Substitutions in a minibinder against methylated-DNA--protein-cysteine methyltransferase

The target is the methylated-DNA--protein-cysteine methyltransferase of Candidatus Cloacimonadota.

Target sequence: MNINNQVKYQQRGWVQYQNIKLEVETSGDYVQKVHFTSKVYPTINPSPTLKKVCQQLLEYLQGKRKEFTVKIALEGTAFQKKVWEAMQHIPYGETCSYKDIAIAIGNPKAAIAIGQAARKNPVAIIIPCHRVIGANGDLKGYAGRIEIKEWLLNLEKGNKGK

Starting binder sequence: SSIRNFPGFMAWDKNGKNALPKLTDEELEEIRRRARALREKYPDDKEKFREGVAQLFAERFLEKNLAGIFFFESEEDIEKFLRLLLQ

The predicted pose of the binder on its target:
């Protein structure tokens, strides 16, 4: 760590809901990372952006929020960014197949590569890769764990239409 | 004042209310005993002590089906909280 804090506006925050723990990383006004973690920590002097994203993630886990109003800064290959951007269009409480995403990005034979990009999602939940499943309903995998993917899908199914 | 009503503590239950009042006296005293042990274990490592205390509360919140975001507005706020916890 840079003890002199030469990395501007980067902060980390942690959200816990039941057995789900999230680590959130922000840079300035942008969310850079959301991932599942095993521990939580206190945050000192959280920025308005960090407060906003952590509060919105908590509201989502509680079933009170369906959409996010935070800005995301994506880092990845051009292909990964296309995949993640296409996933953001999947509505709350709905799912699509890896093939559907492949078609949406103009690369209809890329379903395996899309699965790999989904597992590398830097901003879990806000980029809703949990909403992409196999054509037969098979969950396949998830960045956090498949049990968490199922939990998120059940949460959304229970709150669809509210 | 009481640790249950500490101003500036940013941990919330699932309804956006302060989660600390939901702990019983026995539960809070157990957290205090473990926090004192952590202080002795990490007398010079401020960050490891703070991490340990956060895990003590996280474990209890999980057991009580509570949620938390552990925000403190300043170094003064978290140090005041920790001082009240250890008394």
């Amino acid at each position: 760590m840079n003890i002199n804090n030469q990395v501007k506006y980067q902060q980390r925050g942690w959200v816990q809901y039941q057995n789900i723990k999230l680590e959130v990383e922000t840079s300035g006004d942008y969310v850079q990372k959301v991932h599942f973690t095993s521990k939580v920590y206190p945050t000192i002097n959280p920025s308005p952006t960090l407060k906003k994203v952590c509060q919105q993630l908590l509201e989502y886990l509680q079933g009170k929020r369906k959409e996010f109003t935070v800005k995301i800064a994506l880092e990845g290959t051009a292909f990964q960014k296309k995949v993640w951007e296409a996933m953001q269009h999947i509505p709350y409480g709905e799912t699509c197949s890896y093939k559907d995403i492949a078609i949406a990005i103009g690369n209809p034979k890329a379903a395996i590569a899309i699965g790999q990009a989904a597992r590398k999602n830097p901003v879990a939940i806000i980029i809703p890769c949990h909403r992409v499943i196999g054509a037969n309903g098979d969950l396949k995998g998830y960045a956090g764990r498949i049990e968490i993917k199922e939990w998120l899908l059940n949460l959304e199914k229970g709150n669809k239409g509210k | 004042s009481s640790i249950r009503n500490f101003p500036g503590f940013m941990a919330w239950d699932k309804n956006g209310k302060n989660a600390l009042p939901k702990l019983t006296d026995e539960e809070l005293e157990e957290i205090r005993r473990r926090a004192r042990a952590l202080r002795e274990k990490y007398p010079d490592d401020k960050e490891k002590f703070r991490e340990g205390v956060a895990q003590l509360f996280a474990e209890r919140f999980l057991e009580k089906n509570l949620a938390g975001i552990f925000f403190f507005e300043s170094e003064e706020d978290i140090e005041k909280f920790l001082r009240l916890l250890l008394q």

All structures and effects described here are computed rather than measured.

Binder substitutions I69→L and E73→K versus the starting design: a large advantage in predicted binding to the starting design, which remains the current lead. Both positions lie in a loop. Leucine keeps the isoleucine's contacts with target V15, C54 and L58, whereas K73 loses the salt bridge to target K51 and only grazes target N45. The charge reversal is the likelier cause, although the pair does not isolate it.

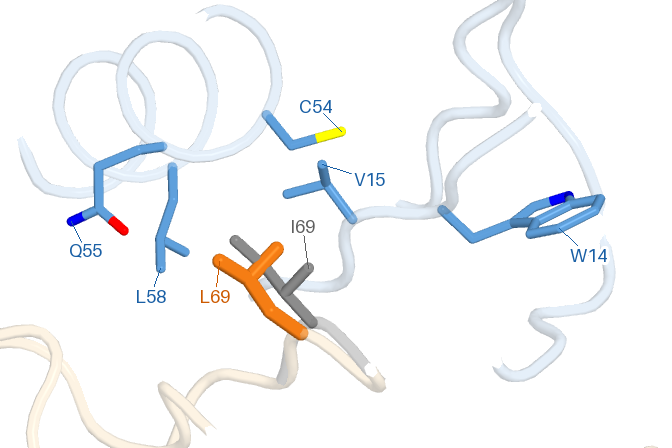
I69→L beside target V15, C54 and L58, with the old side chain in gray, the new one in orange and target residues in blue. The close-ups each come from a single predicted structure, whose polar contacts are dashed; the text counts only contacts that most of the models share.

With L62→N and F71→L, predicted binding moves downward. In helix 2, N62 stays against target Q18 and hydrogen bonds to the backbone of target N19. In the loop, F71 spans target T43, P46, L50, K51 and C54, but leucine reaches only T43 and P46. Losing touch with the target helix plausibly explains the decline, though N62 may contribute.

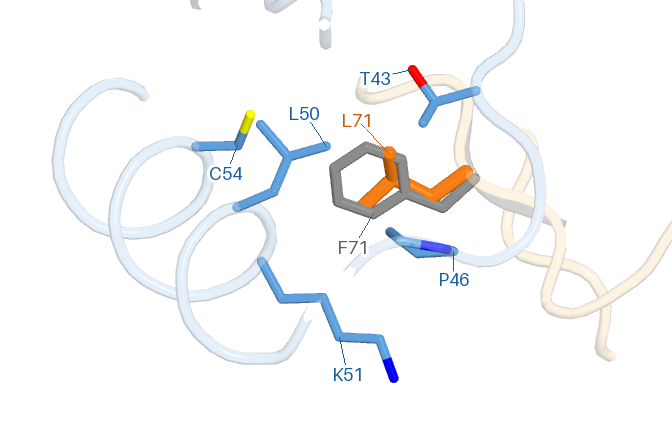
F71→L with target T43, P46, L50, K51 and C54.

Modelled engagement of the target by the K14→V, G68→N variant is essentially unchanged. Both loop positions bond through their backbones, which may explain the tolerance. V14 keeps the hydrogen bond to target K64 but not that to Q62, while N68 retains its backbone pairing with target Q16 and also rests against it. Neither substitution is kept.

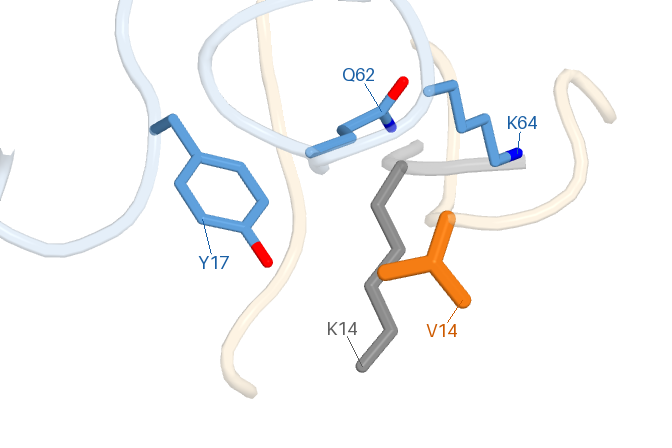
K14→V with target Y17, Q62 and K64.

K22→L with Q55→N versus the current lead: the predicted advantage goes to the variant, and both substitutions carry forward. Loop position 22 has no consistent target contact in either form. In helix 2, the shorter amide of N55 preserves the contact with target K39 and the hydrogen bond to the target V40 backbone, and now also nestles against V40. Binder R50 gains a contact with target P42. A closer fit may be responsible, but an indirect effect of L22 cannot be excluded.

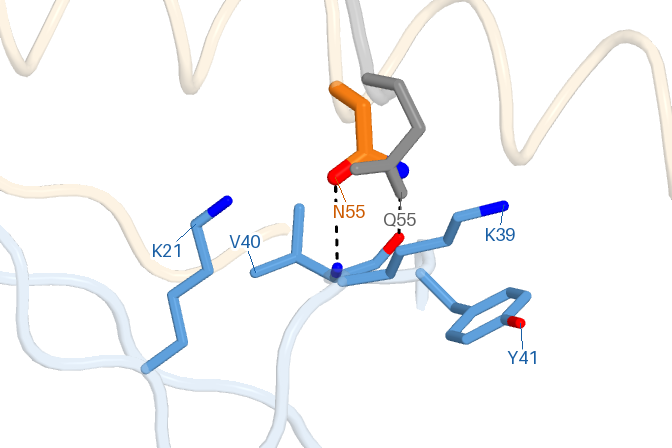
Q55→N with target K21, K39, V40 and Y41.

For F70→R, the direction of predicted binding is downward. Arginine retains this loop residue's contacts with target V40 and P42 and its backbone pairing with target T43, and adds a hydrogen bond to target Q16. Binder F72, however, loses target I44. The new bond apparently does not compensate for replacing an aromatic ring with a charged group beside nonpolar residues.

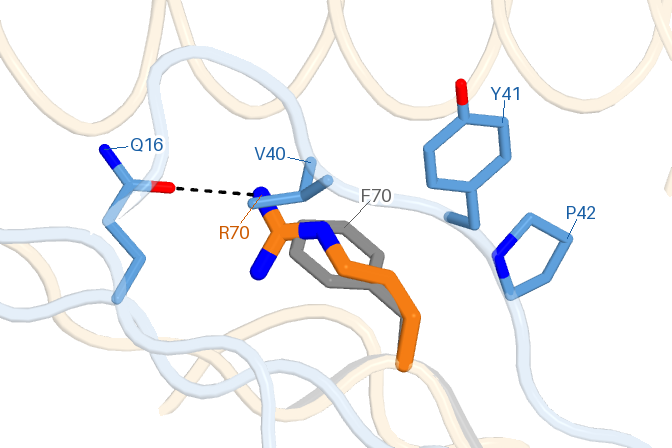
F70→R with target Q16, V40, Y41 and P42.

Computed engagement by the F71→V variant wanes sharply. Of the surface that phenylalanine covers, valine touches only target P46, and the neighbouring binder residues F70 and F72 lose target P42 and I44, respectively. Together with the leucine variant, this suggests that smaller aliphatic side chains cannot stand in for a ring that reaches target L50, K51 and C54.

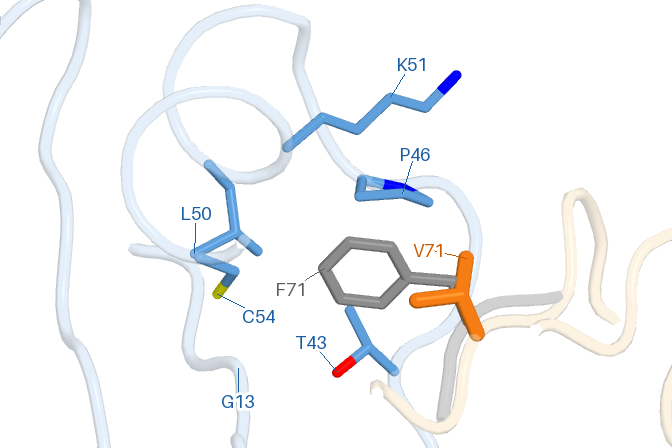
F71→V with target T43, P46, L50, K51 and C54.

F72→W versus the current lead: predicted binding strongly favors the lead. Tryptophan maintains the backbone hydrogen bonds to target T43 and N45 and the contact with P42, but gives up I44. Binder R50 and F70 also lose target P42, and binder A54 loses target V40. The larger ring seems to unsettle the fit along this target loop.

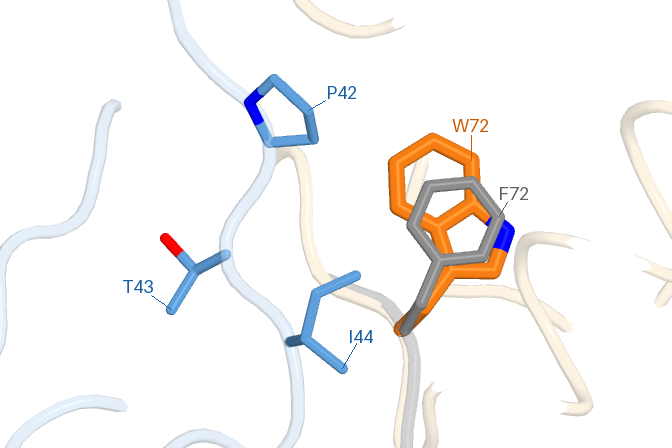
F72→W with target P42, T43 and I44.

N55→F sends predicted binding steeply downward. Asparagine lies against target K39 and V40 and hydrogen bonds to the V40 backbone, whereas phenylalanine makes no lasting contact with the target. The ring cannot form the bond that both glutamine and asparagine supply, so this site appears to call for a polar side chain.

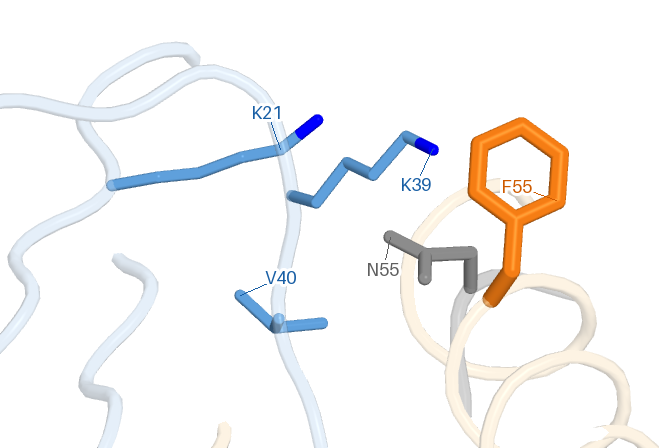
N55→F with target K21, K39 and V40.

Engagement by the A54→W variant is predicted to weaken. In helix 2, alanine touches target V40 and Y41, while tryptophan meets Y41 and P42. Some contacts appear elsewhere, but binder N55 loses both target K39 and its hydrogen bond to V40, and binder R50 loses target P42. The bulky indole probably crowds its neighbours out of position.

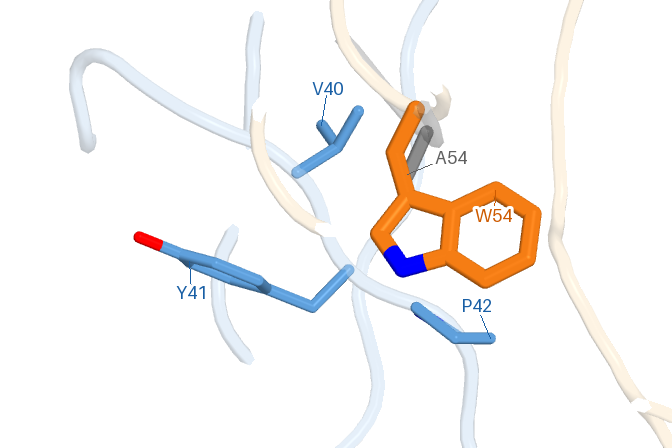
A54→W with target V40, Y41 and P42.

F70→T versus the current lead: the computed advantage lies with the lead. Threonine keeps the backbone pairing with target T43 and the contact with P42, but no longer reaches V40. Since both arginine and threonine fall short with that pairing intact, the nonpolar surface of phenylalanine probably contributes in its own right.

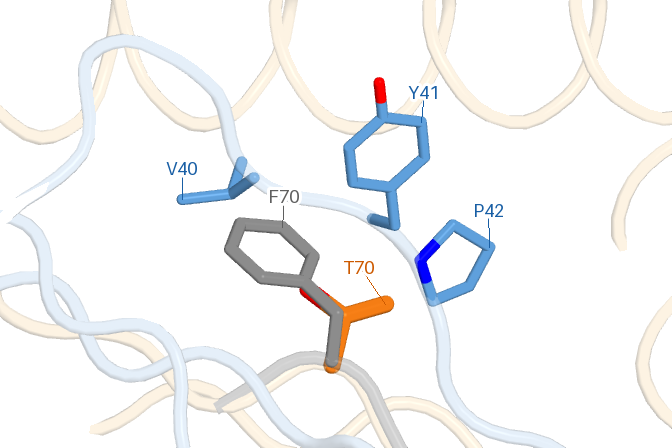
F70→T with target V40, Y41 and P42.

With F9→K, predicted binding moves upward, and the variant becomes the current lead. Neither residue at this loop position contacts the target consistently, and the only gain is some distance along the chain, between binder A58 and target Q16. Lysine generally suits solvent better than phenylalanine does, but the contacts offer no clear explanation.

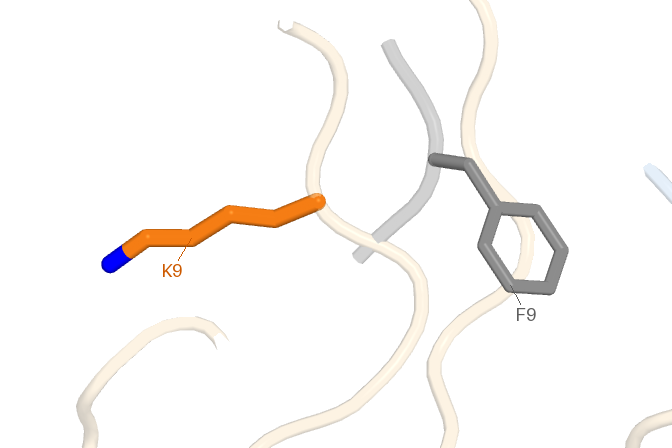
F9→K, with no target residue near enough to be drawn.

Modelled engagement by the A54→L, L62→A variant intensifies, and both helix 2 substitutions are retained. Position 54 exchanges target V40 for P42 while keeping Y41, and position 62 still touches target Q18 despite its smaller size. Leucine reaches the same residues as tryptophan without costing binder N55 its hydrogen bond. Moderate bulk may therefore suit this site, although neither substitution can be credited alone.

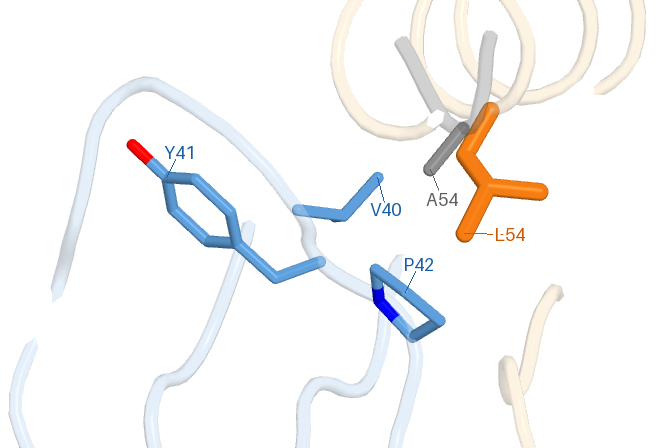
A54→L with target V40, Y41 and P42.

L54→N with I78→V versus the current lead: a large predicted advantage to the lead. N54 keeps target Y41 and P42, adding contact with V40 and a hydrogen bond to its backbone. In helix 3, V78 holds target I44 but loses P42. Farther away, binder W12 and D13 release target L58 and Q62, respectively. Reduced nonpolar coverage of target P42 could underlie the drop, and either substitution might contribute.

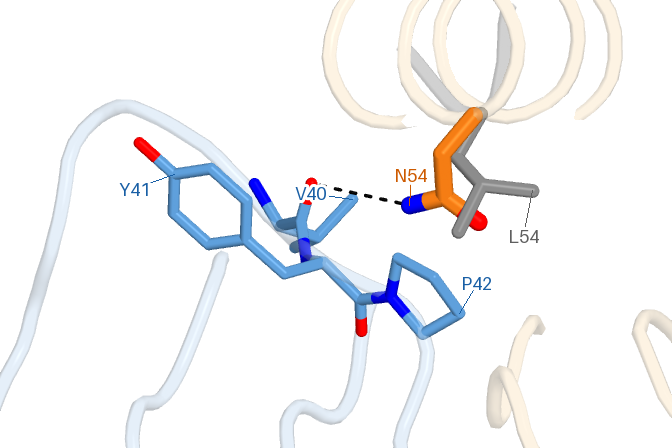
L54→N with target V40, Y41 and P42.

For D13→S with N15→Q, predicted binding shows no real movement, and the current lead stands. Position 13 keeps its backbone hydrogen bond to target Q62, and position 15 only brushes target K64 before and after. These loop side chains appear to add little to the interface.

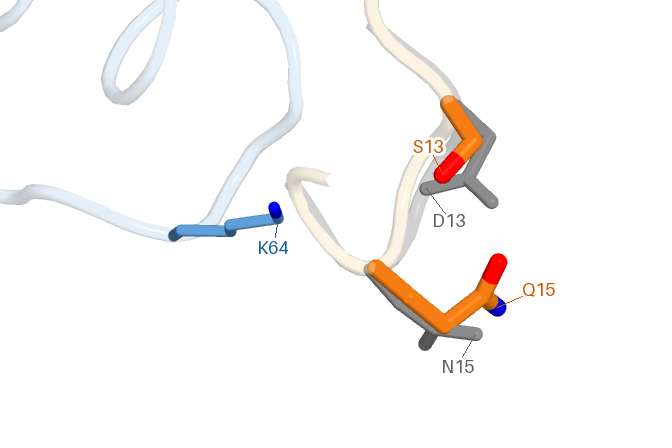
D13→S and N15→Q with target K64.

Computed engagement by the E73→M variant falls steeply. Glutamate forms a salt bridge with target K51 that neutral methionine cannot make. The variant's placement is too uncertain for new contacts to be described. This lone substitution supports the inference that the negative charge matters, and that its loss also hurt the earlier variant carrying E73→K.

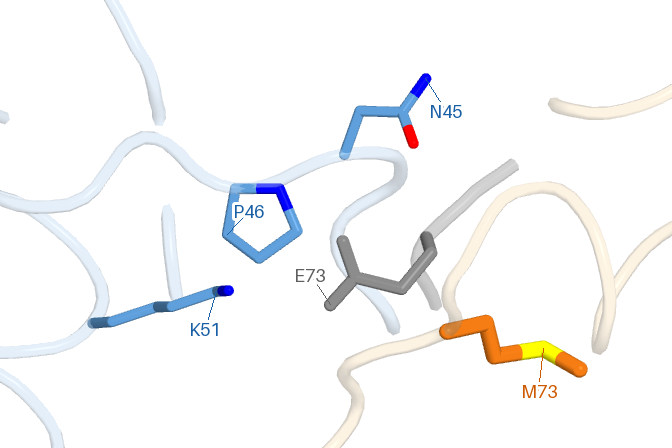
E73→M with target N45, P46 and K51.

W12→F with F70→H versus the current lead: the lead is far ahead in predicted binding. In its loop, F12 still meets target L58, as tryptophan does. H70 keeps target V40 and the backbone pairing with T43, and adds target W14. The contacts do not explain the loss. A more polar residue at position 70 would fit the arginine and threonine results, but the smaller ring at 12 may also matter.

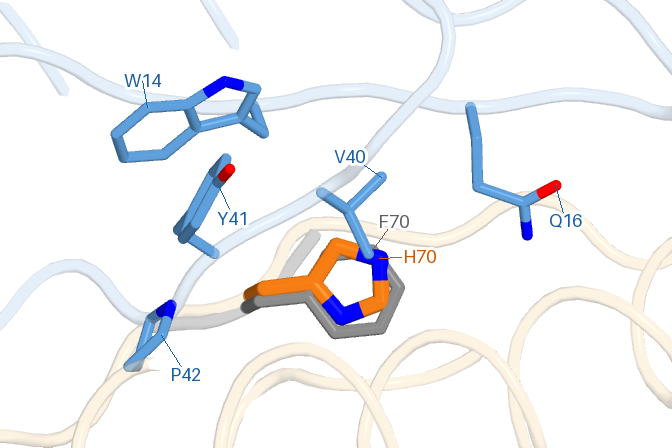
F70→H with target W14, Q16, V40, Y41 and P42.

E51→V with G68→A shifts predicted binding in neither direction, and the pair is not adopted. In helix 2, V51 keeps target Y41 but loses K39, while binder L54, N55 and A58 shed contacts with target Y41, K39 and Q16, respectively. A68 preserves the backbone pairing with target Q16, as asparagine does. The lost contacts may be dispensable, or the two substitutions may offset each other.

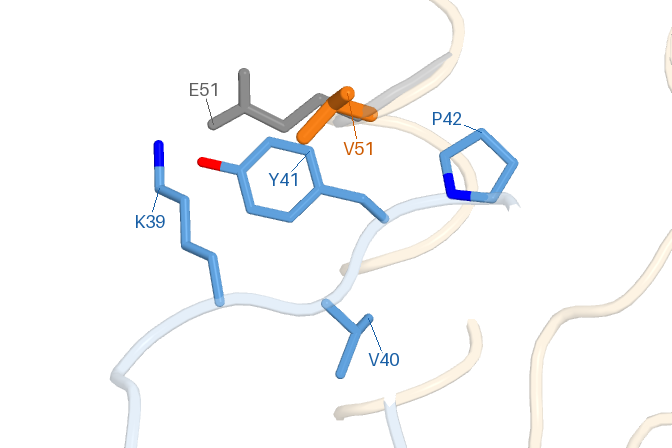
E51→V with target K39, V40, Y41 and P42.

Engagement by the K14→E, F71→P variant is predicted to wane greatly. E14 retains the backbone hydrogen bond to target K64. P71 merely skims target T43 and P46 and loses L50, K51 and C54, while binder A67 parts from target Y17. Proline both removes the aromatic ring and constrains the loop, making it the likelier cause given the other variants at 71, though a role for E14 is not excluded.

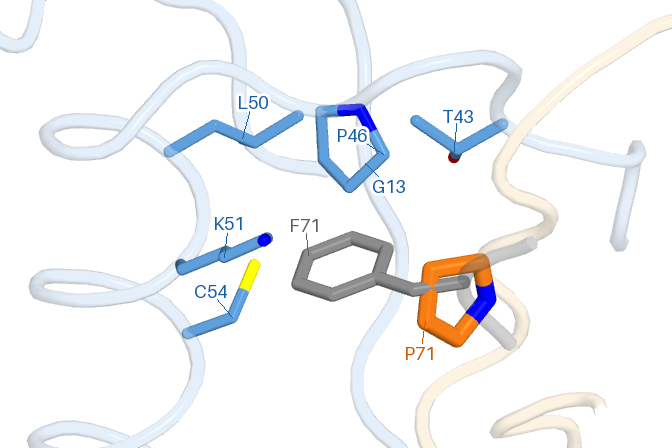
F71→P with target T43, P46, L50, K51 and C54.

The best design overall carries F9→K, K22→L, A54→L, Q55→N and L62→A. It is predicted to bind far better than the starting design, and its interface is modelled with confidence.

Final binder sequence: SSIRNFPGKMAWDKNGKNALPLLTDEELEEIRRRARALREKYPDDKEKFREGVLNLFAERFAEKNLAGIFFFESEEDIEKFLRLLLQ

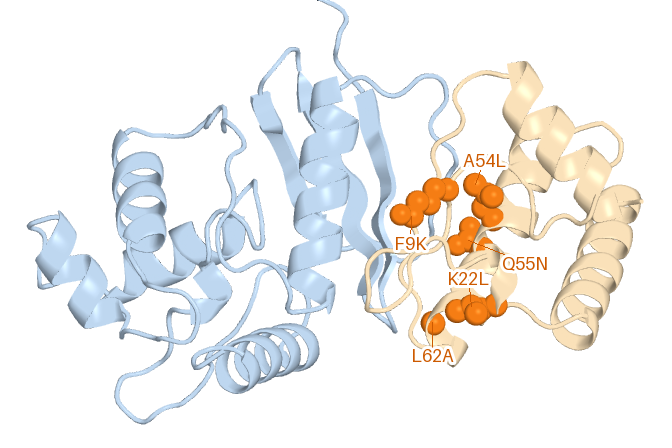
The final complex, with the target in pale blue, the binder in pale orange and side chains that differ from the start as orange spheres.

The predictions favor a binder built around the loop at positions 67 to 73, whose backbone pairs with target Q16, T43 and N45. A67 and I69 lie against a largely nonpolar surface around target L58. Phenylalanine is preferred at 70 beside target V40, at 71 where it reaches the target helix, and at 72 beside target P42, with glutamate at 73 opposite target K51. In helix 2, the favored combination is a medium nonpolar residue at 54 and a short amide at 55 that bonds to the target V40 backbone. Binder W12 and I78 are sensibly retained, although each is changed only as part of a pair.

Binder positions 13 to 15, 51 and 68 appear more permissive, and lysine is favored over phenylalanine at 9, outside the contact surface. The predictions argue against polar residues at 70, smaller nonaromatic residues at 71, tryptophan at 54 or 72, phenylalanine at 55, and loss of the negative charge at 73.